A proline in a glycine-flanked loop marked the binding site on the target, 3-phosphoglycerate kinase from Gammaproteobacteria (possibly a single domain of it). Arginine-rich strands and a loop bearing an isoleucine lay nearby. All structures and binding effects described here came from computation, not measurement.

Target sequence: MRTCFMLAGLLMVAPAWSFPFEVSEKIKGVDIAVETMDLGDNTGAVSLENYGSDAAQCNVRFRSGPGVPVSRNARIEPGQKSHVTAGFNHQVIRMRVDVRCQPAKGKR

Starting binder sequence: MSAEEAKELYERMNKAFRKIYNEILEELPKSGDREAVLKMAYAIEETWDRIVDAYEEIIEELEEEENQ

Predicted starting complex, target first:
Amino acid sequence: MRTCFMLAGLLMVAPAWSFPFEVSEKIKGVDIAVETMDLGDNTGAVSLENYGSDAAQCNVRFRSGPGVPVSRNARIEPGQKSHVTAGFNHQVIRMRVDVRCQPAKGKR
Amino acid sequence: MSAEEAKELYERMNKAFRKIYNEILEELPKSGDREAVLKMAYAIEETWDRIVDAYEEIIEELEEEENQ
């Protein structure tokens, strides 16, 4: 008896919903490039790359829905690239990210 | 008000906001007007942002007073 192999799979183009980012940057005195990435599973990443000659101190704040905001700090040396991430335990329909960077104080 | 009392109120408010937000998001796949549902969800997000900002100001003031 043949197994009836039915491709009854509704090819739902299930929307693999990548959520949009809304980014606010306040970068002063350093040359930082900001990129966002959707990592899936309601998780976002921010990439910070220092094209300047001074070390940067950055704070990245992630907000989604009624979630408690997530803050990440990063010190980025000249020529360095750093990543920070935040995930939420709810469906993310947009991720709002505030990036603040300034010259790092103290040691080189 | 103590910093602990403020945190407890904040956590109760967060729980209530999550419940409302999840109910709104449950309408997204069922609605014929996703834009309207999203407007309501965004309004909740923006209201929660204001509560977070207020809470952080309250905590900062209370912790400064406790360190006196």
């Amino acid at each position: 008896m043949r197994t009836c192999f039915m491709l009854a799979g509704l090819l739902m183009v299930a929307p693999a919903w990548s959520f949009p980012f809304e980014v606010s940057e306040k970068i002063k005195g350093v040359d930082i490039a900001v990129e966002t990435m959707d990592l899936g599973d309601n998780t976002g990443a921010v990439s910070l790359e220092n094209y300047g000659s001074d070390a940067a101190q950055c704070n990245v704040r992630f907000r989604s829905g009624p979630g408690v905001p997530v803050s990440r700090n990063a010190r980025i040396e000249p020529g360095q690239k750093s990543h920070v991430t935040a995930g939420f335990n709810h469906q993310v329909i947009r991720m709002r990210v505030d990036v603040r960077c300034q010259p790092a104080k103290g040691k080189r | 008000m103590s910093a602990e009392e403020a945190k407890e109120l904040y956590e109760r408010m967060n729980k209530a906001f999550r419940k409302i937000y999840n109910e709104i998001l449950e309408e997204l796949p069922k609605s014929g007007d996703r834009e309207a549902v999203l407007k309501m969800a965004y309004a909740i997000e923006e209201t929660w942002d204001r509560i977070v900002d207020a809470y952080e100001e309250i905590i900062e003031e209370l912790e400064e007073e406790e360190n006196q």

The 68-residue minibinder met the target with two helices. Each round tested swaps in the binder against the baseline, the best design up to that point.

## Round 1: position 42

Phenylalanine in place of Tyr42 likely had no effect on binding, according to the model. Both rings, on helix 2, rested against the target's Ile93 and Arg94, suggesting that the hydroxyl was dispensable. The starting design remained the baseline.

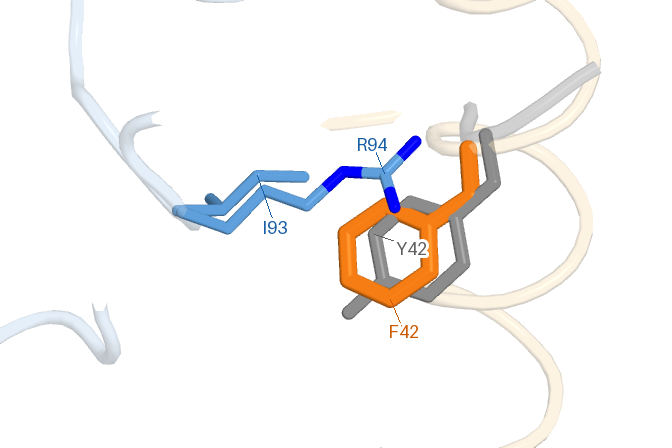
Phenylalanine in place of Tyr42 beside Ile93 and Arg94, with the old side chain gray, the new one orange and target residues blue. Only one of the repeated predictions is pictured each time, with dashes for its possible hydrogen bonds; some don't hold up in repeat predictions, and the text doesn't count them.

## Round 2: positions 38 and 49

The binder with glutamine in place of Leu38 and leucine in place of Asp49 was a weaker predicted hit than the baseline. On helix 2, Leu38 had touched the target's Ile93, and Asp49 had formed salt bridges with its Arg63 and Arg96. The variant could not be placed reliably, and either loss might have been responsible. Neither swap was kept.

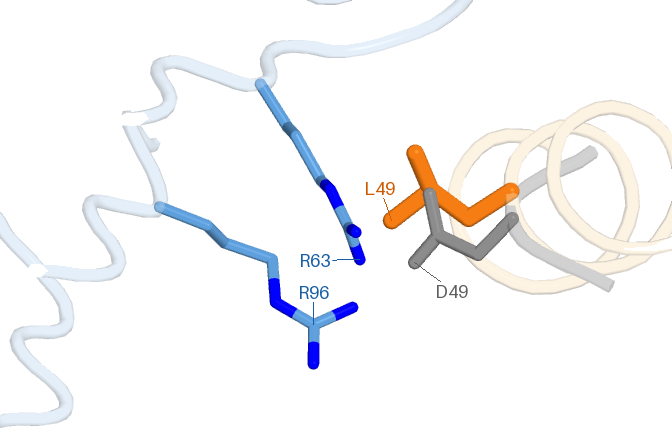
Leucine in place of Asp49, with target Arg63 and Arg96.

## Round 3: position 10

Relative to the baseline, isoleucine in place of Tyr10 made the predicted interaction neither stronger nor weaker. The tyrosine, on helix 1, had only grazed the target's Val68 and Pro69, so little seemed lost when isoleucine made no lasting contact. Tyr10 stayed.

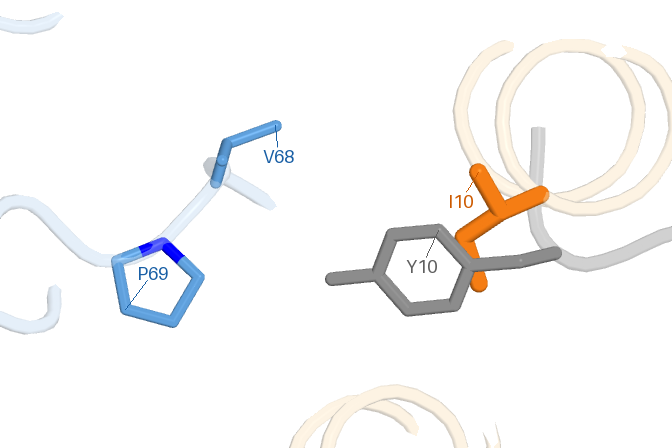
Isoleucine in place of Tyr10, with target Val68 and Pro69.

## Round 4: position 52

In the model, leucine in place of Val52 likely left binding unchanged. Both aliphatic side chains lay against the target's Pro69 from helix 2, and the extra carbon found no new partner. Valine was retained.

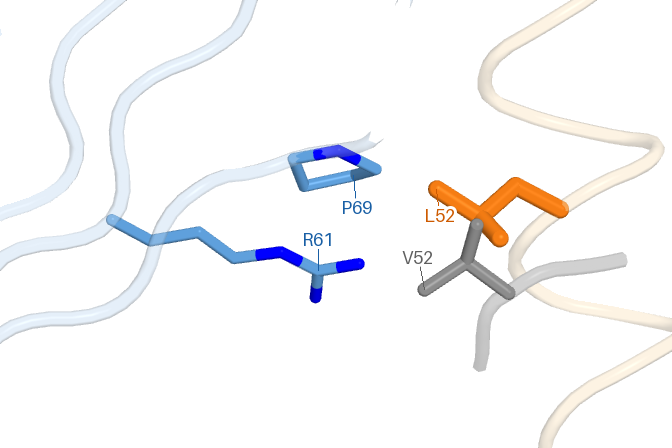
Leucine in place of Val52, with target Arg61 and Pro69.

## Round 5: position 45

With proline in place of Glu45, the binder was a weaker predicted hit. The glutamate had lain against the target's Gly65 and paired with its Arg94; the variant had no dependable pose. Proline removed the charge and probably distorted helix 2, since it lacks a backbone amide hydrogen. The swap was dropped.

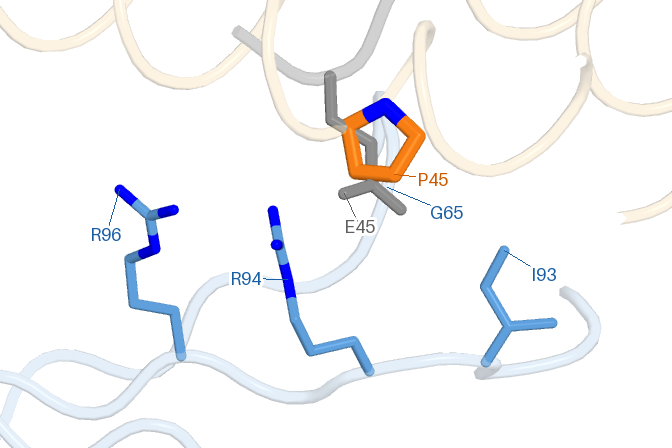
Proline in place of Glu45, with target Gly65, Ile93, Arg94 and Arg96.

## Round 6: positions 17 and 45

Arginine in place of Phe17, together with proline in place of Glu45, made the predicted interaction far weaker. Phe17, on helix 1, had just brushed the target's Pro66, and again no reliable pose emerged. The drop exceeded that with proline alone, so the arginine may have added harm, perhaps by bringing positive charge toward an already basic site. Both swaps were discarded.

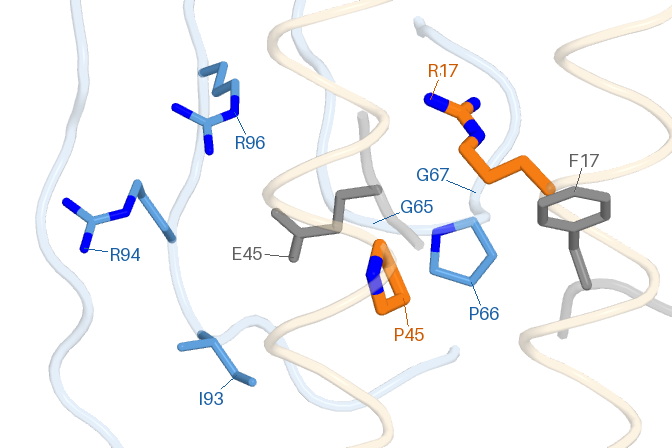
Arginine in place of Phe17 and proline in place of Glu45, with target Gly65, Pro66 and Arg94.

## Round 7: positions 45 and 46

By the model's account, glutamine in place of Glu45 and asparagine in place of Glu46 likely had no net effect on binding. Their salt bridges to the target's Arg94 became hydrogen bonds, and Gln45 touched Ile93 as well as Gly65. The binder's Tyr21 left Gly65 and reached His90 and Gln91, while its Asp49 lost Arg63. Neutral polar partners apparently sufficed for Arg94, but the baseline stood.

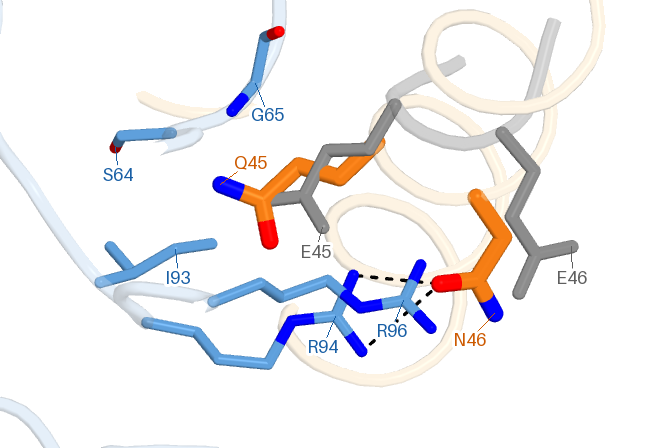
Glutamine in place of Glu45 and asparagine in place of Glu46, with target Gly65, Ile93 and Arg94.

## Round 8: position 14

The binder with lysine in place of Asn14 was predicted to be comparable to the baseline. This helix 1 position traded a hydrogen bond to the target's Pro66 backbone for packing against Val68, and the binder's Phe17 settled onto Pro66. The changes may have offset one another, and lysine was not adopted.

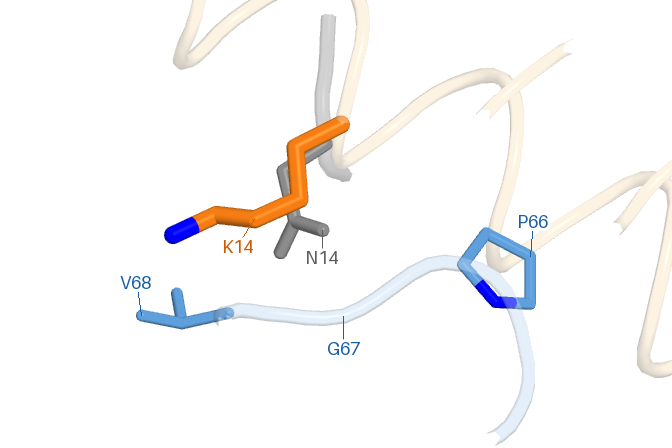
Lysine in place of Asn14, with target Pro66, Gly67 and Val68.

## Round 9: position 48

Methionine in place of Trp48 weakened the predicted interaction. From helix 2, the tryptophan had covered the target's Pro66 and hydrogen-bonded to the backbone at Pro66 and Gly67. Methionine has neither a flat ring nor a side-chain donor, which may explain why its pose was uncertain. Trp48 was kept.

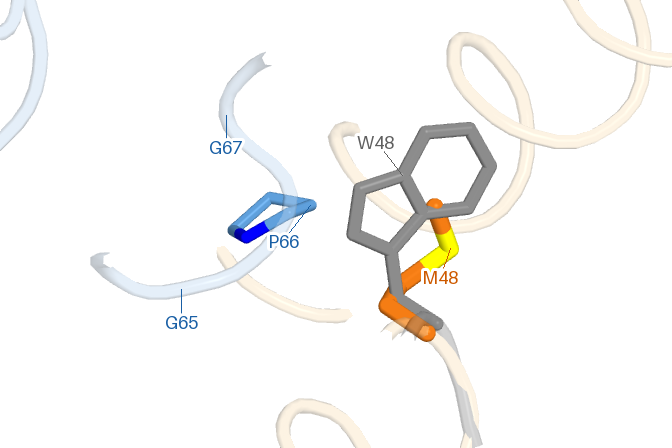
Methionine in place of Trp48, with target Gly65, Pro66 and Gly67.

## Round 10: positions 21 and 35

According to the model, tryptophan in place of Tyr21 and alanine in place of Glu35 likely enhanced binding greatly. The tyrosine, on helix 1, had rested on the target's Gly65 and Pro66. Tryptophan kept these, extended to His90 and Ile93, and hydrogen-bonded to the Gln91 backbone, thereby spanning both loops. The binder's Leu25 also reached Gln91, and its Glu45 gained a hydrogen bond to the Gly65 backbone and contact with Arg96.

Position 35, on helix 2, had no persistent target contact either way. The larger ring was thus the more plausible cause, although neither swap was tested alone. Both entered the new baseline.

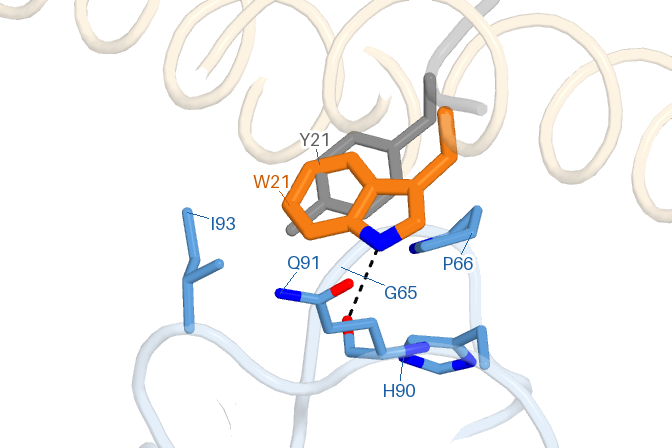
Tryptophan in place of Tyr21, with target Gly65, Pro66, His90, Gln91 and Ile93.

## Round 11: position 49

With leucine alone in place of Asp49, the binder was a far weaker predicted hit than the new baseline. The aspartate had paired with the target's Arg96, and the variant could not be positioned with confidence. Leucine presumably left that positive charge facing a nonpolar side chain. Asp49 stayed.

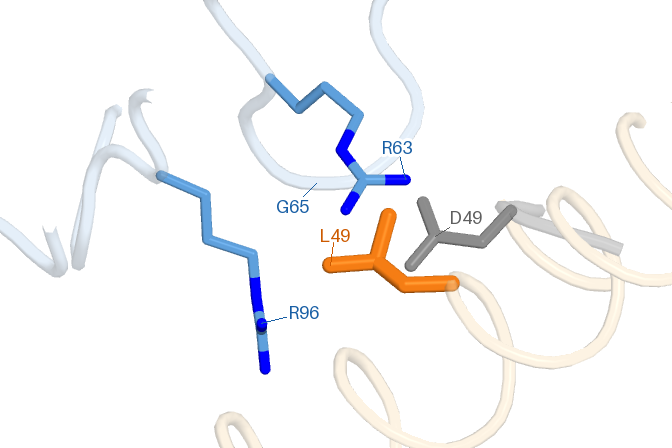
Leucine in place of Asp49, with target Arg63, Gly65 and Arg96.

## Round 12: positions 49 and 56

Glutamine in place of both Asp49 and Glu56 made the predicted interaction far weaker. These helix 2 residues exchanged salt bridges with the target's Arg96 and Arg61, respectively, for hydrogen bonds. Gln49 also reached Arg63 and the Gly65 backbone, but the binder's Trp21 lost His90 and Gln91. Charge appeared to matter here, although the two swaps' effects could not be separated. Neither was kept.

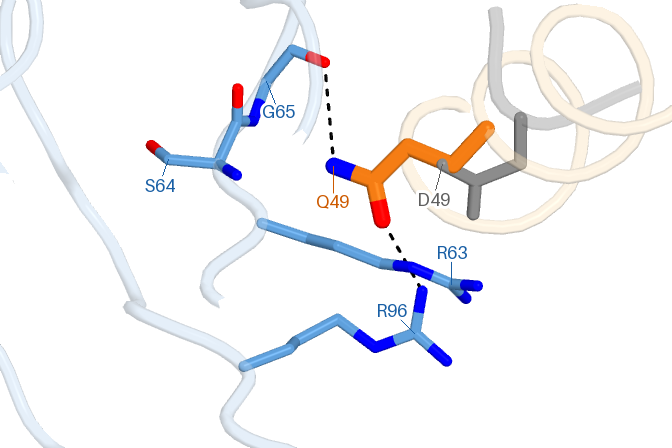
Glutamine in place of Asp49, with target Arg63, Gly65 and Arg96.

## Round 13: position 18

In the model, proline in place of Arg18 likely diminished binding sharply. Proline still touched the target's Pro66 but lacked the arginine's hydrogen bond to Asn89. The binder's Asn14, a turn away, also lost its bond to the Pro66 backbone, consistent with a disturbed helix 1. Arginine was retained.

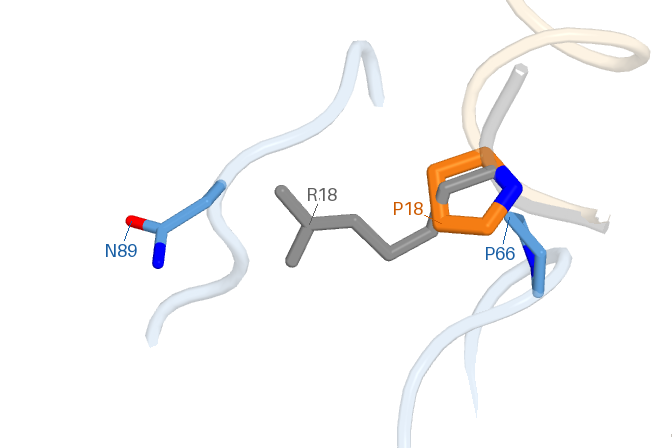
Proline in place of Arg18, with target Pro66 and Asn89.

## Round 14: position 48

The binder with glutamine in place of Trp48 was a far weaker predicted hit. Glutamine preserved the packing and backbone hydrogen bond at the target's Pro66 but lost both at Gly67, and the binder's Asn14 released Pro66. As methionine had also fallen short, the loop seemed to need ring and donor together. The baseline was unchanged.

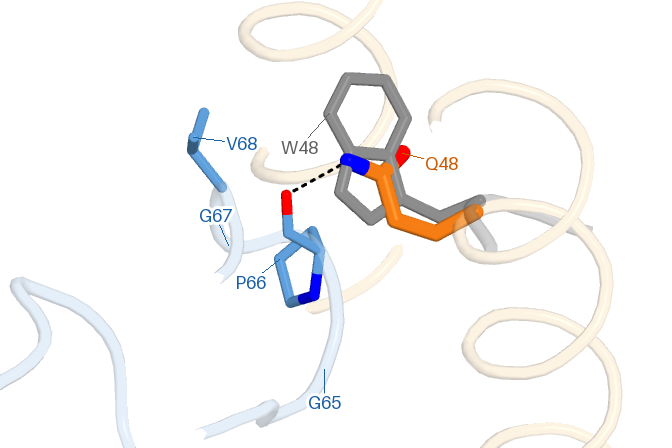
Glutamine in place of Trp48, with target Gly65, Pro66, Gly67 and Val68, and the old binder overlaid on the new pose.

## Round 15: position 52

Tyrosine in place of Val52 greatly weakened the predicted interaction. The ring added the target's Val68 to the existing Pro69 contact, and the binder's Glu46 paired with Arg94. However, its Trp21 lost the Gln91 hydrogen bond, and its Leu25 left Gln91 and Ile93. Where leucine had been tolerated, the bulkier ring may have tilted the binder off that loop. Valine stayed.

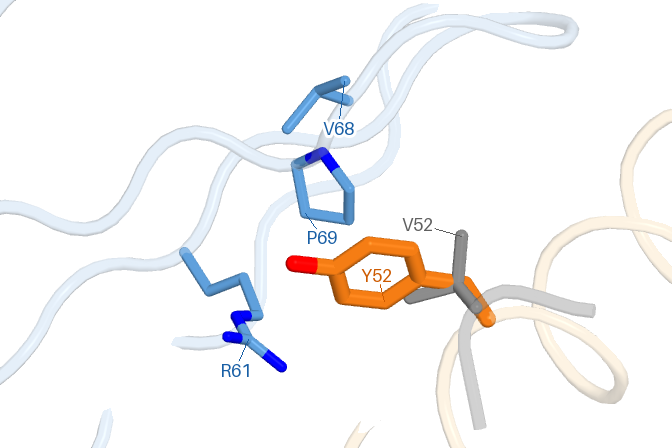
Tyrosine in place of Val52, with target Arg61, Val68 and Pro69.

## Round 16: position 14

The model indicated that glutamine in place of Asn14 likely enhanced binding. Both amides hydrogen-bonded to the target's Pro66 backbone, so the contacts did not explain the gain. Glutamine generally suits helices better and, unlike lysine, had preserved that bond. It joined the baseline.

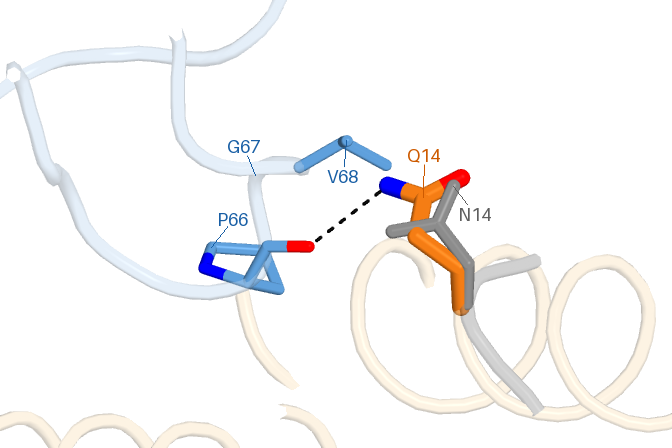
Glutamine in place of Asn14, with target Pro66, Gly67 and Val68.

## Round 17: position 24

With threonine in place of Ile24, the binder was a stronger predicted hit than the baseline. Neither residue made sustained contact with the target from helix 1, and the binder's Asp49 lost a salt bridge to the target's Arg63. The contacts left the gain unexplained. The swap was carried forward.

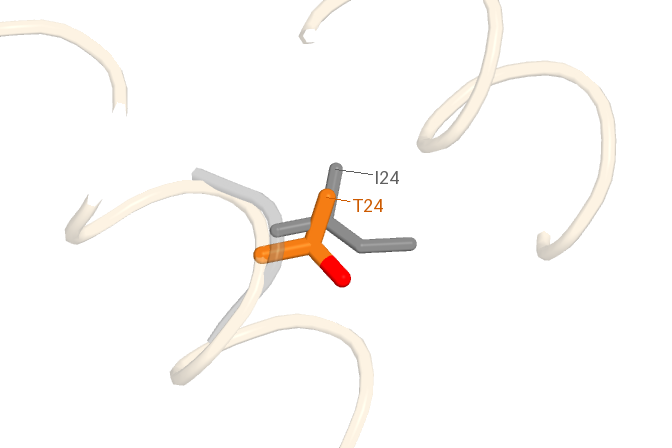
Threonine in place of Ile24, with no target residue near enough to be drawn.

## The resulting design

The best design was that of round 17, carrying Gln14, Trp21, Thr24 and Ala35. Its interface was modelled with confidence, and its predicted binding was far stronger than that of the starting design.

Final binder sequence: MSAEEAKELYERMQKAFRKIWNETLEELPKSGDRAAVLKMAYAIEETWDRIVDAYEEIIEELEEEENQ

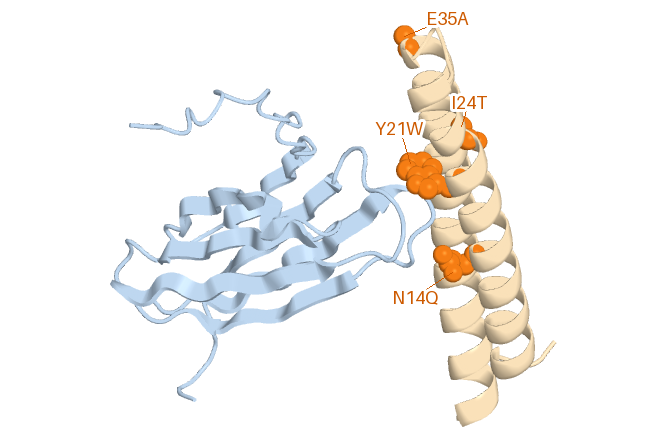
The whole final complex, with the target pale blue, the binder pale orange and side chains that differ from the start as orange spheres.

## What the target favored

The predictions favored large aromatic side chains able to hydrogen-bond to the target's loop backbones: binder Trp48 at Pro66 and Gly67, and Trp21 reaching from Pro66 to His90, Gln91 and Ile93. Glutamine at binder position 14 and arginine at 18 supported these. Binder Leu25 and an aromatic residue at 42 covered the target's Ile93, while a modest aliphatic residue at 52 suited its Pro69.

Among the target's arginines, Arg96 favored an acid at binder position 49, and Arg61 possibly one at 56, whereas Arg94 accepted amides at 45 and 46. The predictions argued against proline at binder positions 18 and 45, methionine or glutamine at 48, leucine at 49 and a bulky ring at 52.